# Fitting a helical minibinder to a SIS domain protein

A surface that mixes exposed hydrophobic side chains with acids and bases poses a chemical problem: a binder must cover the greasy parts without burying unpaired charges. The site studied here, on a SIS domain-containing protein from Bacillus sp. T3, is such a surface.

Target sequence: MEIIENIPREQIERIVKQISSSRRVVILGFEKHQIQALELQKKILLAGKFCECNTNIFKQMDALDTLTEADMIITISIQGQLLSEEFLLFEKIKRTKGKSLLITFSKPHQHPNLFDEILQCGKIENSAVSSQTLLRLFDVLFH

Starting 80-residue binder: NEEEERKKELKELLKFLKEFLKVLEKAADELFDPLEALYKNGVGEDNPLFQIYMIPFSIVGILIHAVNEAIEEVEEELAQ

The predicted pose of the binder on its target:
């Protein structure tokens, strides 16, 4: 099971560089992906980068209001259900400064210009496999 | 030749769907503004006024989702 090997190395390097060069990072994880979002926050914090991860949608929207073009947004949406389940946040991201990364297992084609970078992790098979794949991906990003 | 006419019809449908998507996206932008204003003035999800304003906004979101699914289906048929 080598889903991570299908991700271009250049894309991984670009993402690591973007995280490193950003002043701070805001992670958006929807309810069913909150554990993975918090694990990513932990790894970014241990790497010495200021990183905020809120689980309440209004706290997430407040965090997005504070961002500048020097900051980074990382959205984790395994199933790509931004439009159907988190439409408020989807619309807020459109209006937010900063470099925007989506980490997903589906094709996020609704707004091609919404995200500066889309990390496609493979195809959804079940939530346990997707969760384990995300945790392994975070290990690769941070060794 | 029949296959070529079908592909032309699918391309016209795709063009319509993408134009309709732009109209829906503009509507979403306009409907979000009063929701954001309510939220920033302390009127949140537990308030009936916010909940009423969410209704048209949520409907547009459902439509955008449906149109994106239709676009994906048409694009998959064209890619065969």
């Amino acid at each position: 099971m080598e889903i991570i090997e299908n991700i271009p190395r250049e894309q991984i390097e670009r993402i690591v560089k973007q995280i490193s060069s950003s002043r701070r990072v805001v992670i958006l994880g929807f309810e069913k992906h909150q554990i993975q979002a918090l694990e990513l926050q932990k790894k970014i914090l241990l790497a010495g980068k200021f990183c905020e991860c809120n689980t309440n949608i209004f706290k997430q929207m407040d965090a997005l209001d504070t961002l500048t073009e020097a900051d980074m947004i990382i959205t984790i949406s395994i199933q790509g259900q931004l439009l159907s389940e988190e439409f408020l946040l989807f619309e807020k991201i459109k209006r937010t400064k900063g470099k925007s990364l989506l980490i997903t297992f589906s094709k996020p084609h609704q707004h091609p210009n919404l995200f500066d970078e889309i990390l496609q992790c493979g195809k959804i098979e079940n939530s346990a496999v997707s969760s384990q794949t995300l945790l392994r991906l975070f290990d690769v990003l941070f060794h | 030749n029949e296959e070529e006419e079908r592909k032309k019809e699918l391309k016209e449908l795709l063009k319509f769907l993408k134009e309709f998507l732009k109209v829906l996206e503009k509507a979403a932008d306009e409907l979000f503004d009063p929701l954001e204003a309510l939220y920033k003035n302390g009127v949140g999800e537990d308030n009936p006024l916010f909940q009423i304003y969410m209704i048209p906004f949520s409907i547009v979101g459902i439509l955008i989702h449906a149109v994106n699914e239709a676009i994906e289906e048409v694009e998959e048929e064209l890619a065969q």

All structures and outcomes here are computed predictions, not laboratory measurements. Each mutant is built from and compared with the parent sequence, the best binder so far.

## 1. L21Q+V60Y+N68E

What follows from L21Q in helix 1 with V60Y+N68E in helix 2?

Prediction: Modelled affinity is about the same, so the parent sequence stays. Binder Asn68 grazes target Leu83, whereas Glu68 meets target Gln110 and hydrogen-bonds to His111. Binder Gln21 and Tyr60 make only marginal contact. Losses elsewhere, including binder Glu36's salt bridge to target Arg95, may offset the gains.

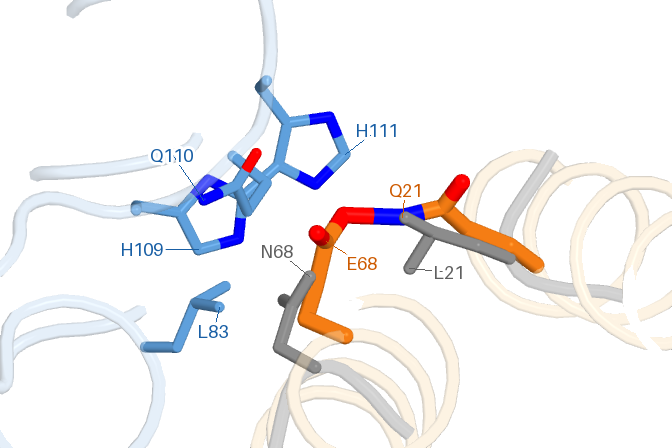
N68E and L21Q, with old side chains gray, new ones orange, and target Leu83, His109, Gln110 and His111 blue. Only one of the repeated predictions is pictured each time, with dashes for its possible hydrogen bonds; the text goes by what most predictions agree on, which may be fewer bonds.

## 2. E45R

What does reversing a loop charge with E45R do?

Prediction: The mutant performs comparably in silico and is not kept. Like the glutamate, arginine lies against target Phe58. It also reaches target Ile57 and forms a salt bridge with Glu86, without evident benefit.

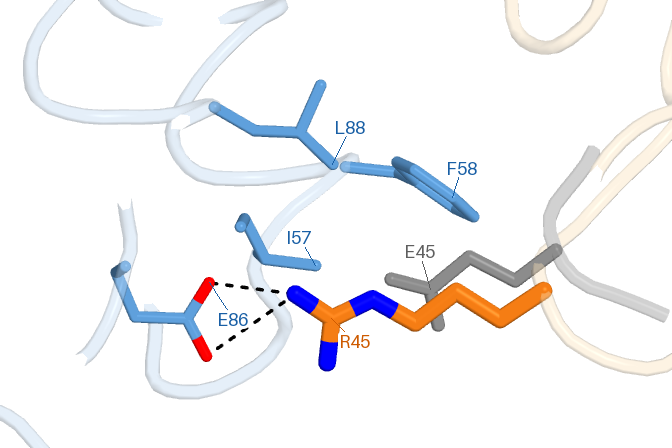
E45R with target Ile57, Phe58, Glu86 and Leu88.

## 3. E72H

How does E72H, late in helix 2, fare?

Prediction: Predicted affinity increases, and E72H is carried forward. Glutamate only rests against target His109, while histidine, whose ring can donate or accept a hydrogen bond, also bonds to it. That may explain the gain, along with new contact between binder His65 and target Leu83.

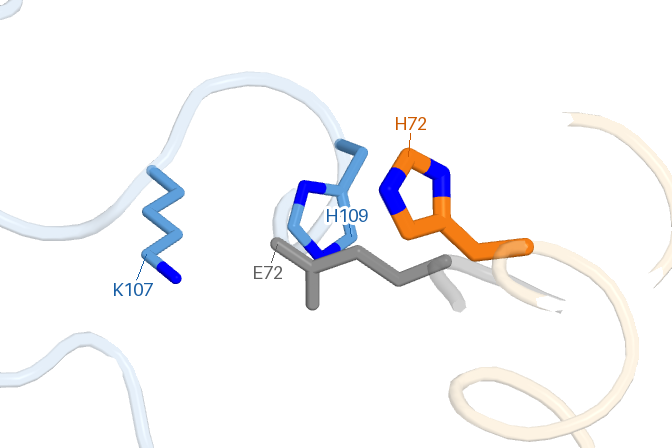
E72H with target Lys107 and His109.

## 4. E36K+I64V

What happens with E36K+I64V, one replacement in each helix?

Prediction: The mutant is expected to be a much weaker binder, with no reliable docking arrangement. Binder Glu36 pairs with target Lys92 and Arg95, which lysine would probably repel. Valine shortens a side chain that touches target Leu83 and Phe87. Either change could be responsible.

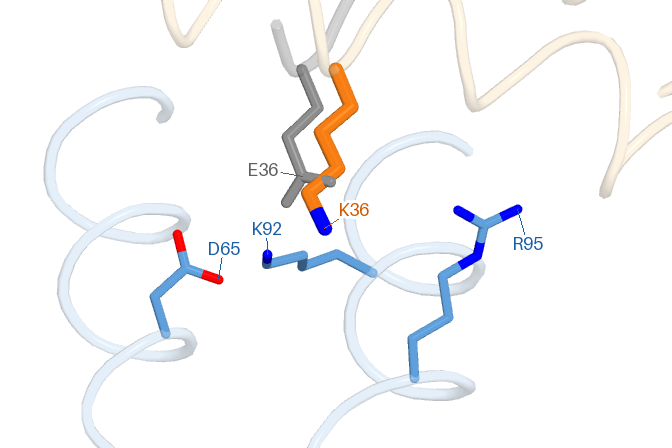
E36K with target Asp65, Lys92 and Arg95.

## 5. F32L

What comes of removing an aromatic ring from helix 1 with F32L?

Prediction: Computed affinity holds roughly steady, and the parent sequence stays. Phenylalanine touches target Met61, Leu88, Glu91, Lys92 and Arg95, while leucine retains only Glu91 and Arg95. A smaller hydrophobic side chain apparently suffices.

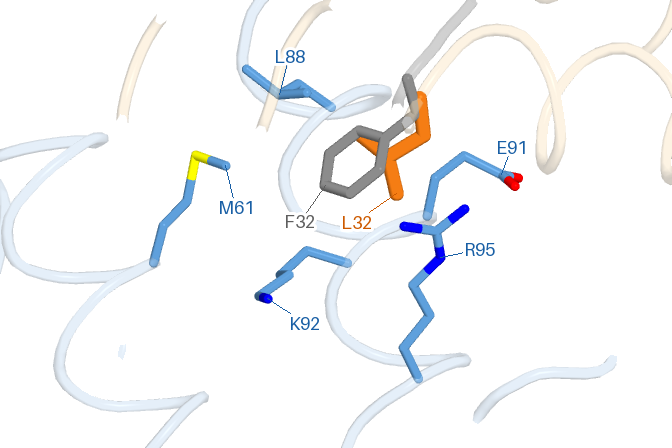
F32L with target Met61, Leu88, Glu91, Lys92 and Arg95.

## 6. D29A+L35K

How does the binder respond to D29A+L35K in helix 1?

Prediction: Predicted affinity decreases sharply, leaving the binder's placement uncertain. Alanine cannot keep the aspartate's salt bridge to target Lys94, and lysine puts a charge where leucine meets target Leu88. Their effects cannot be separated here.

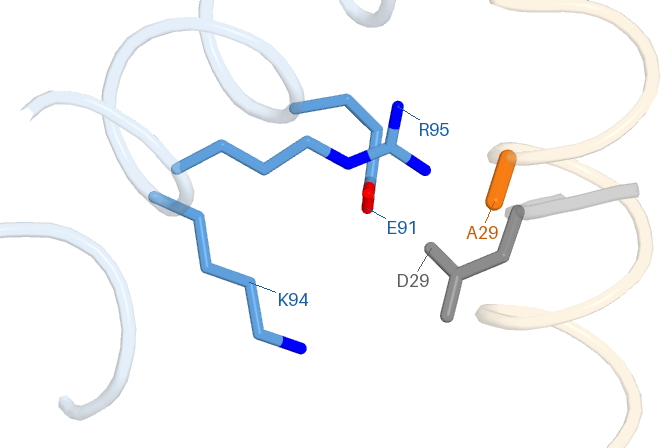
D29A with target Glu91, Lys94 and Arg95.

## 7. F32H+E45N

What results from F32H+E45N, in helix 1 and the loop?

Prediction: The mutant greatly underperforms in silico. Binder His32 loses target Met61 but hydrogen-bonds to Arg95 and the Leu88 backbone. Binder Asn45 leaves target Phe58 for a hydrogen bond with Glu85. The new bonds may not repay the lost packing and the cost of stripping water from polar groups.

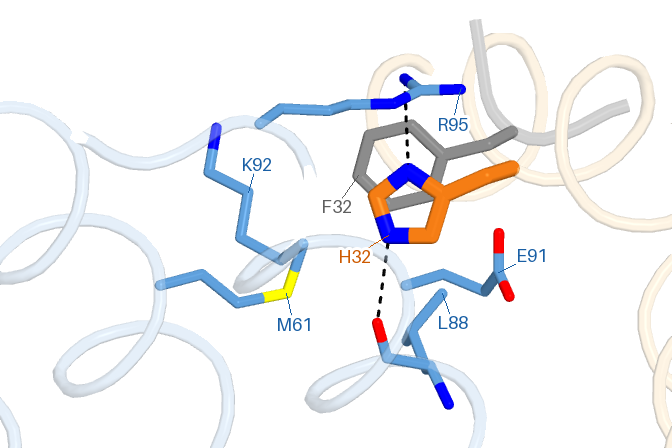
F32H with target Met61, Leu88, Glu91, Lys92 and Arg95.

## 8. F57I

How does F57I, a branched side chain in place of a helix 2 ring, compare?

Prediction: A weaker binder is expected. Phenylalanine spans target Phe87, Leu88 and Glu91, but isoleucine reaches only Phe87. This patch seems to need breadth as well as hydrophobicity.

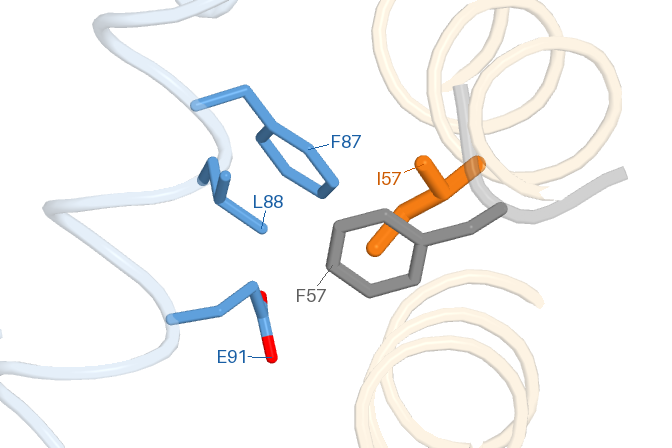
F57I with target Phe87, Leu88 and Glu91.

## 9. F57Y+E69P

What is the effect of F57Y+E69P in helix 2?

Prediction: Modelled affinity decreases steeply, and no dependable complex emerges. Tyrosine adds a hydroxyl to the ring facing target Phe87 and Leu88. Binder Glu69 only brushes target His109 and Gln110, but proline could distort its helix. Neither replacement is tested alone.

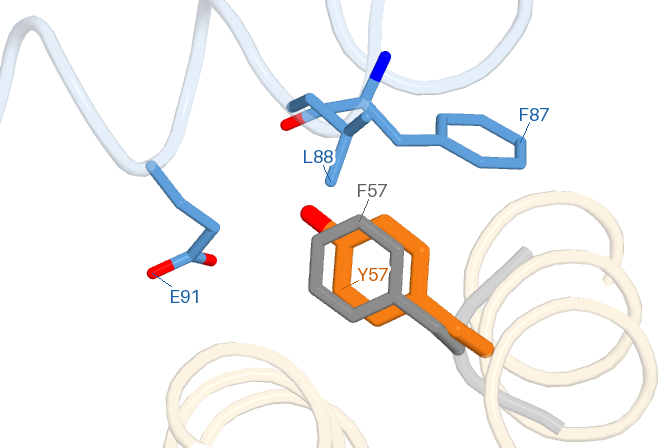
F57Y with target Phe87, Leu88 and Glu91.

## 10. G61R

What happens when G61R adds a long, charged side chain to helix 2?

Prediction: The mutant underperforms in silico. Glycine skims target Leu83 and Phe87, while arginine lies along Phe87 and Phe90 and pairs with Glu91. However, binder Ala28 and Ile64 both lose target Phe87, suggesting that the added bulk disturbs neighbouring packing.

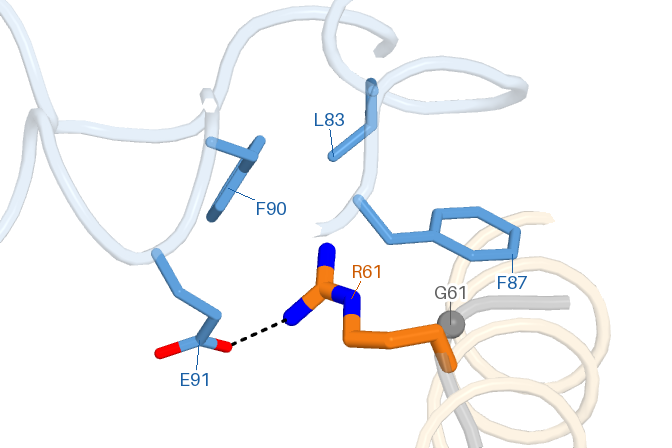
G61R with target Leu83, Phe87, Phe90 and Glu91.

## 11. A28H+F57K

How does A28H+F57K, which alters both helices, perform?

Prediction: Predicted affinity decreases greatly, and the binder docks differently. Both original residues contact target Phe87 and Glu91. Histidine instead meets target Leu88 and hydrogen-bonds to the Glu85 backbone, while lysine pairs with Glu86. Added bulk and charge may suit the original patch poorly.

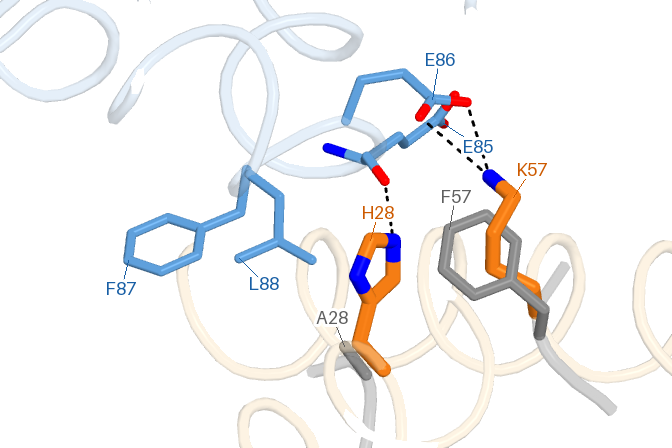
A28H+F57K with target Glu85, Glu86, Phe87 and Leu88, the old binder superimposed on the new pose.

## 12. A28N+E36N

What do the helix 1 asparagines of A28N+E36N do?

Prediction: A far weaker binder is expected, with no trustworthy placement. One amide replaces the methyl group against target Phe87 and Glu91, and the other removes the charge that pairs with target Lys92 and Arg95. Crowding, lost salt bridges or both could explain it.

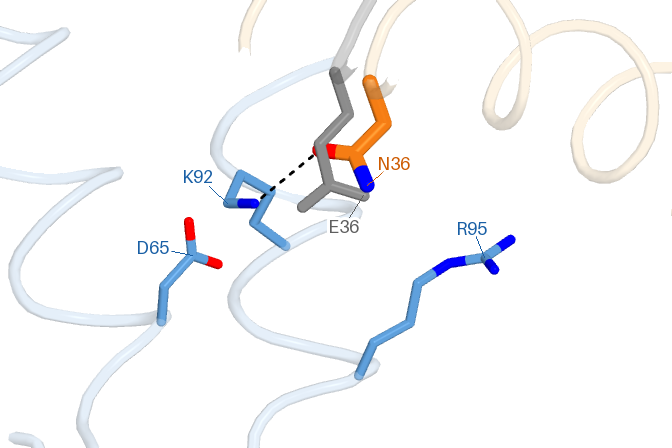
E36N with target Asp65, Lys92 and Arg95.

## 13. F32Q

How does an amide fare in helix 1 with F32Q?

Prediction: Computed affinity decreases sharply, and the complex cannot be modelled with confidence. Since leucine is tolerated here, polarity is a likelier cause than loss of the ring. The position probably needs a nonpolar surface against the carbon stems of target Glu91 and Arg95.

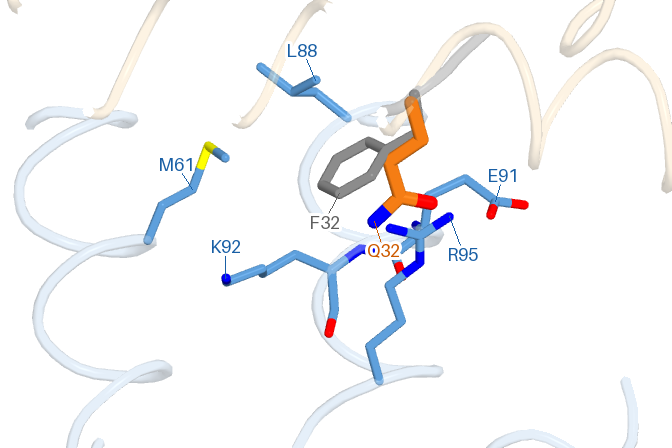
F32Q superimposed on the earlier design's pose, with target Met61, Leu88, Glu91, Lys92 and Arg95.

## 14. D29S+Y39R

What follows when D29S+Y39R makes helix 1 more positive?

Prediction: The mutant outperforms in silico and becomes the parent sequence. Binder Arg39 keeps tyrosine's contact with target Phe58 and Met61, and trades a hydrogen bond to Asp62 for salt bridges with Asp62 and Asp65, despite nearby Lys92. Serine gives up aspartate's bridge to target Lys94, but removes a like charge beside Glu91 and adds a hydrogen bond to Arg95. Either replacement may contribute through better charge matching.

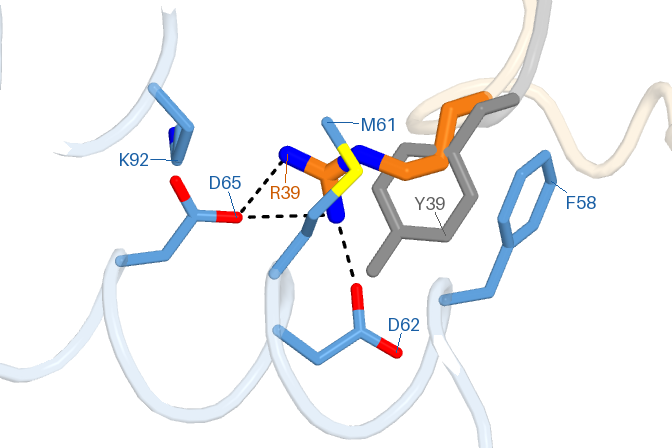
Y39R with target Phe58, Met61, Asp62, Asp65 and Lys92.

## 15. F32L+E45F+H65Q

How does F32L+E45F+H65Q, spanning both helices and the loop, compare?

Prediction: It is expected to be a stronger binder, and all three replacements are kept. Binder Phe45 offers target Phe58 a ring in place of an acid. At binder position 65, contact shifts from target Leu83 to Leu82, including a hydrogen bond to its backbone. Binder Leu32 again retains target Glu91 and Arg95. Its earlier neutrality hints that the others drive the gain, though the background differs.

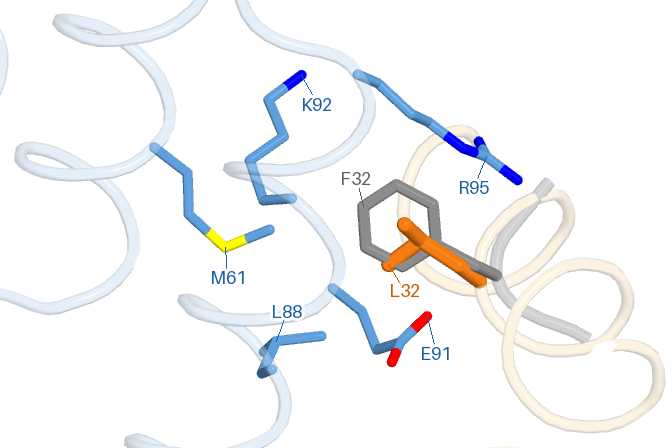
F32L with target Met61, Leu88, Glu91, Lys92 and Arg95.

## 16. M54F+I62A+N68L

What does reshaping helix 2 with M54F+I62A+N68L do?

Prediction: Predicted affinity is essentially unchanged, so the parent sequence stands. Phenylalanine keeps methionine's contact with target Ser84 and adds Leu88. Leucine reaches target Gln110 and Pro112, where asparagine merely grazes His109. Alanine largely gives up isoleucine's hold on target Leu83, perhaps cancelling those gains.

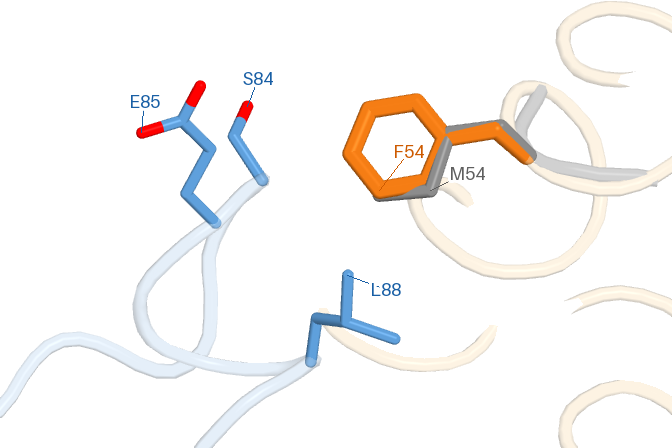
M54F with target Ser84, Glu85 and Leu88.

## What this target wants

The best design carries D29S+F32L+Y39R+E45F+H65Q+E72H. It far outperforms the starting binder in silico, with a confidently modelled interface.

Final sequence: NEEEERKKELKELLKFLKEFLKVLEKAASELLDPLEALRKNGVGFDNPLFQIYMIPFSIVGILIQAVNEAIHEVEEELAQ

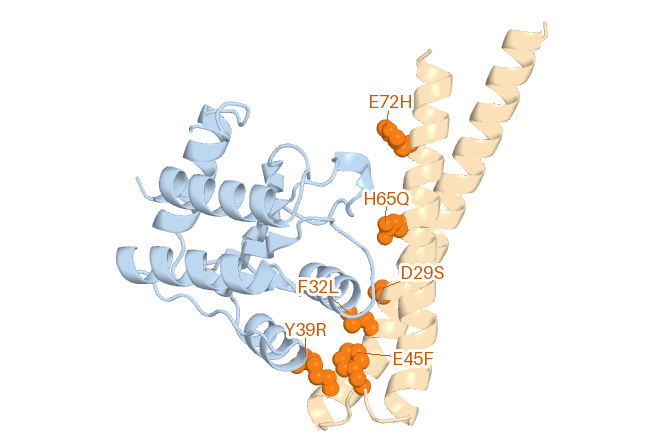
The final complex, with the target pale blue, the binder pale orange and side chains that differ from the start as orange spheres.

The predictions favor a nonpolar centre: phenylalanine at binder position 57 against target Phe87 and Leu88, and leucine or phenylalanine at 32 against target Glu91 and Arg95. Small residues at 28 and 61 appear to leave room for this packing, with binder Ile64 alongside.

Around that centre, they favor histidine at 72 facing target His109. Support for other positions comes from combined replacements: glutamate at 36 for target Lys92, arginine at 39 for target Asp62 and Asp65, serine at 29 for target Arg95, phenylalanine at 45 for target Phe58, and glutamine at 65 for the target Leu82 backbone.

The predictions disfavor a polar residue at 32, a smaller one at 57 and arginine at 61. Less directly, they argue against lysine at 35 or 57, losing the acid at 36, and proline in helix 2. An extra salt bridge or hydrogen bond is no assurance of higher predicted affinity, especially when it costs hydrophobic packing.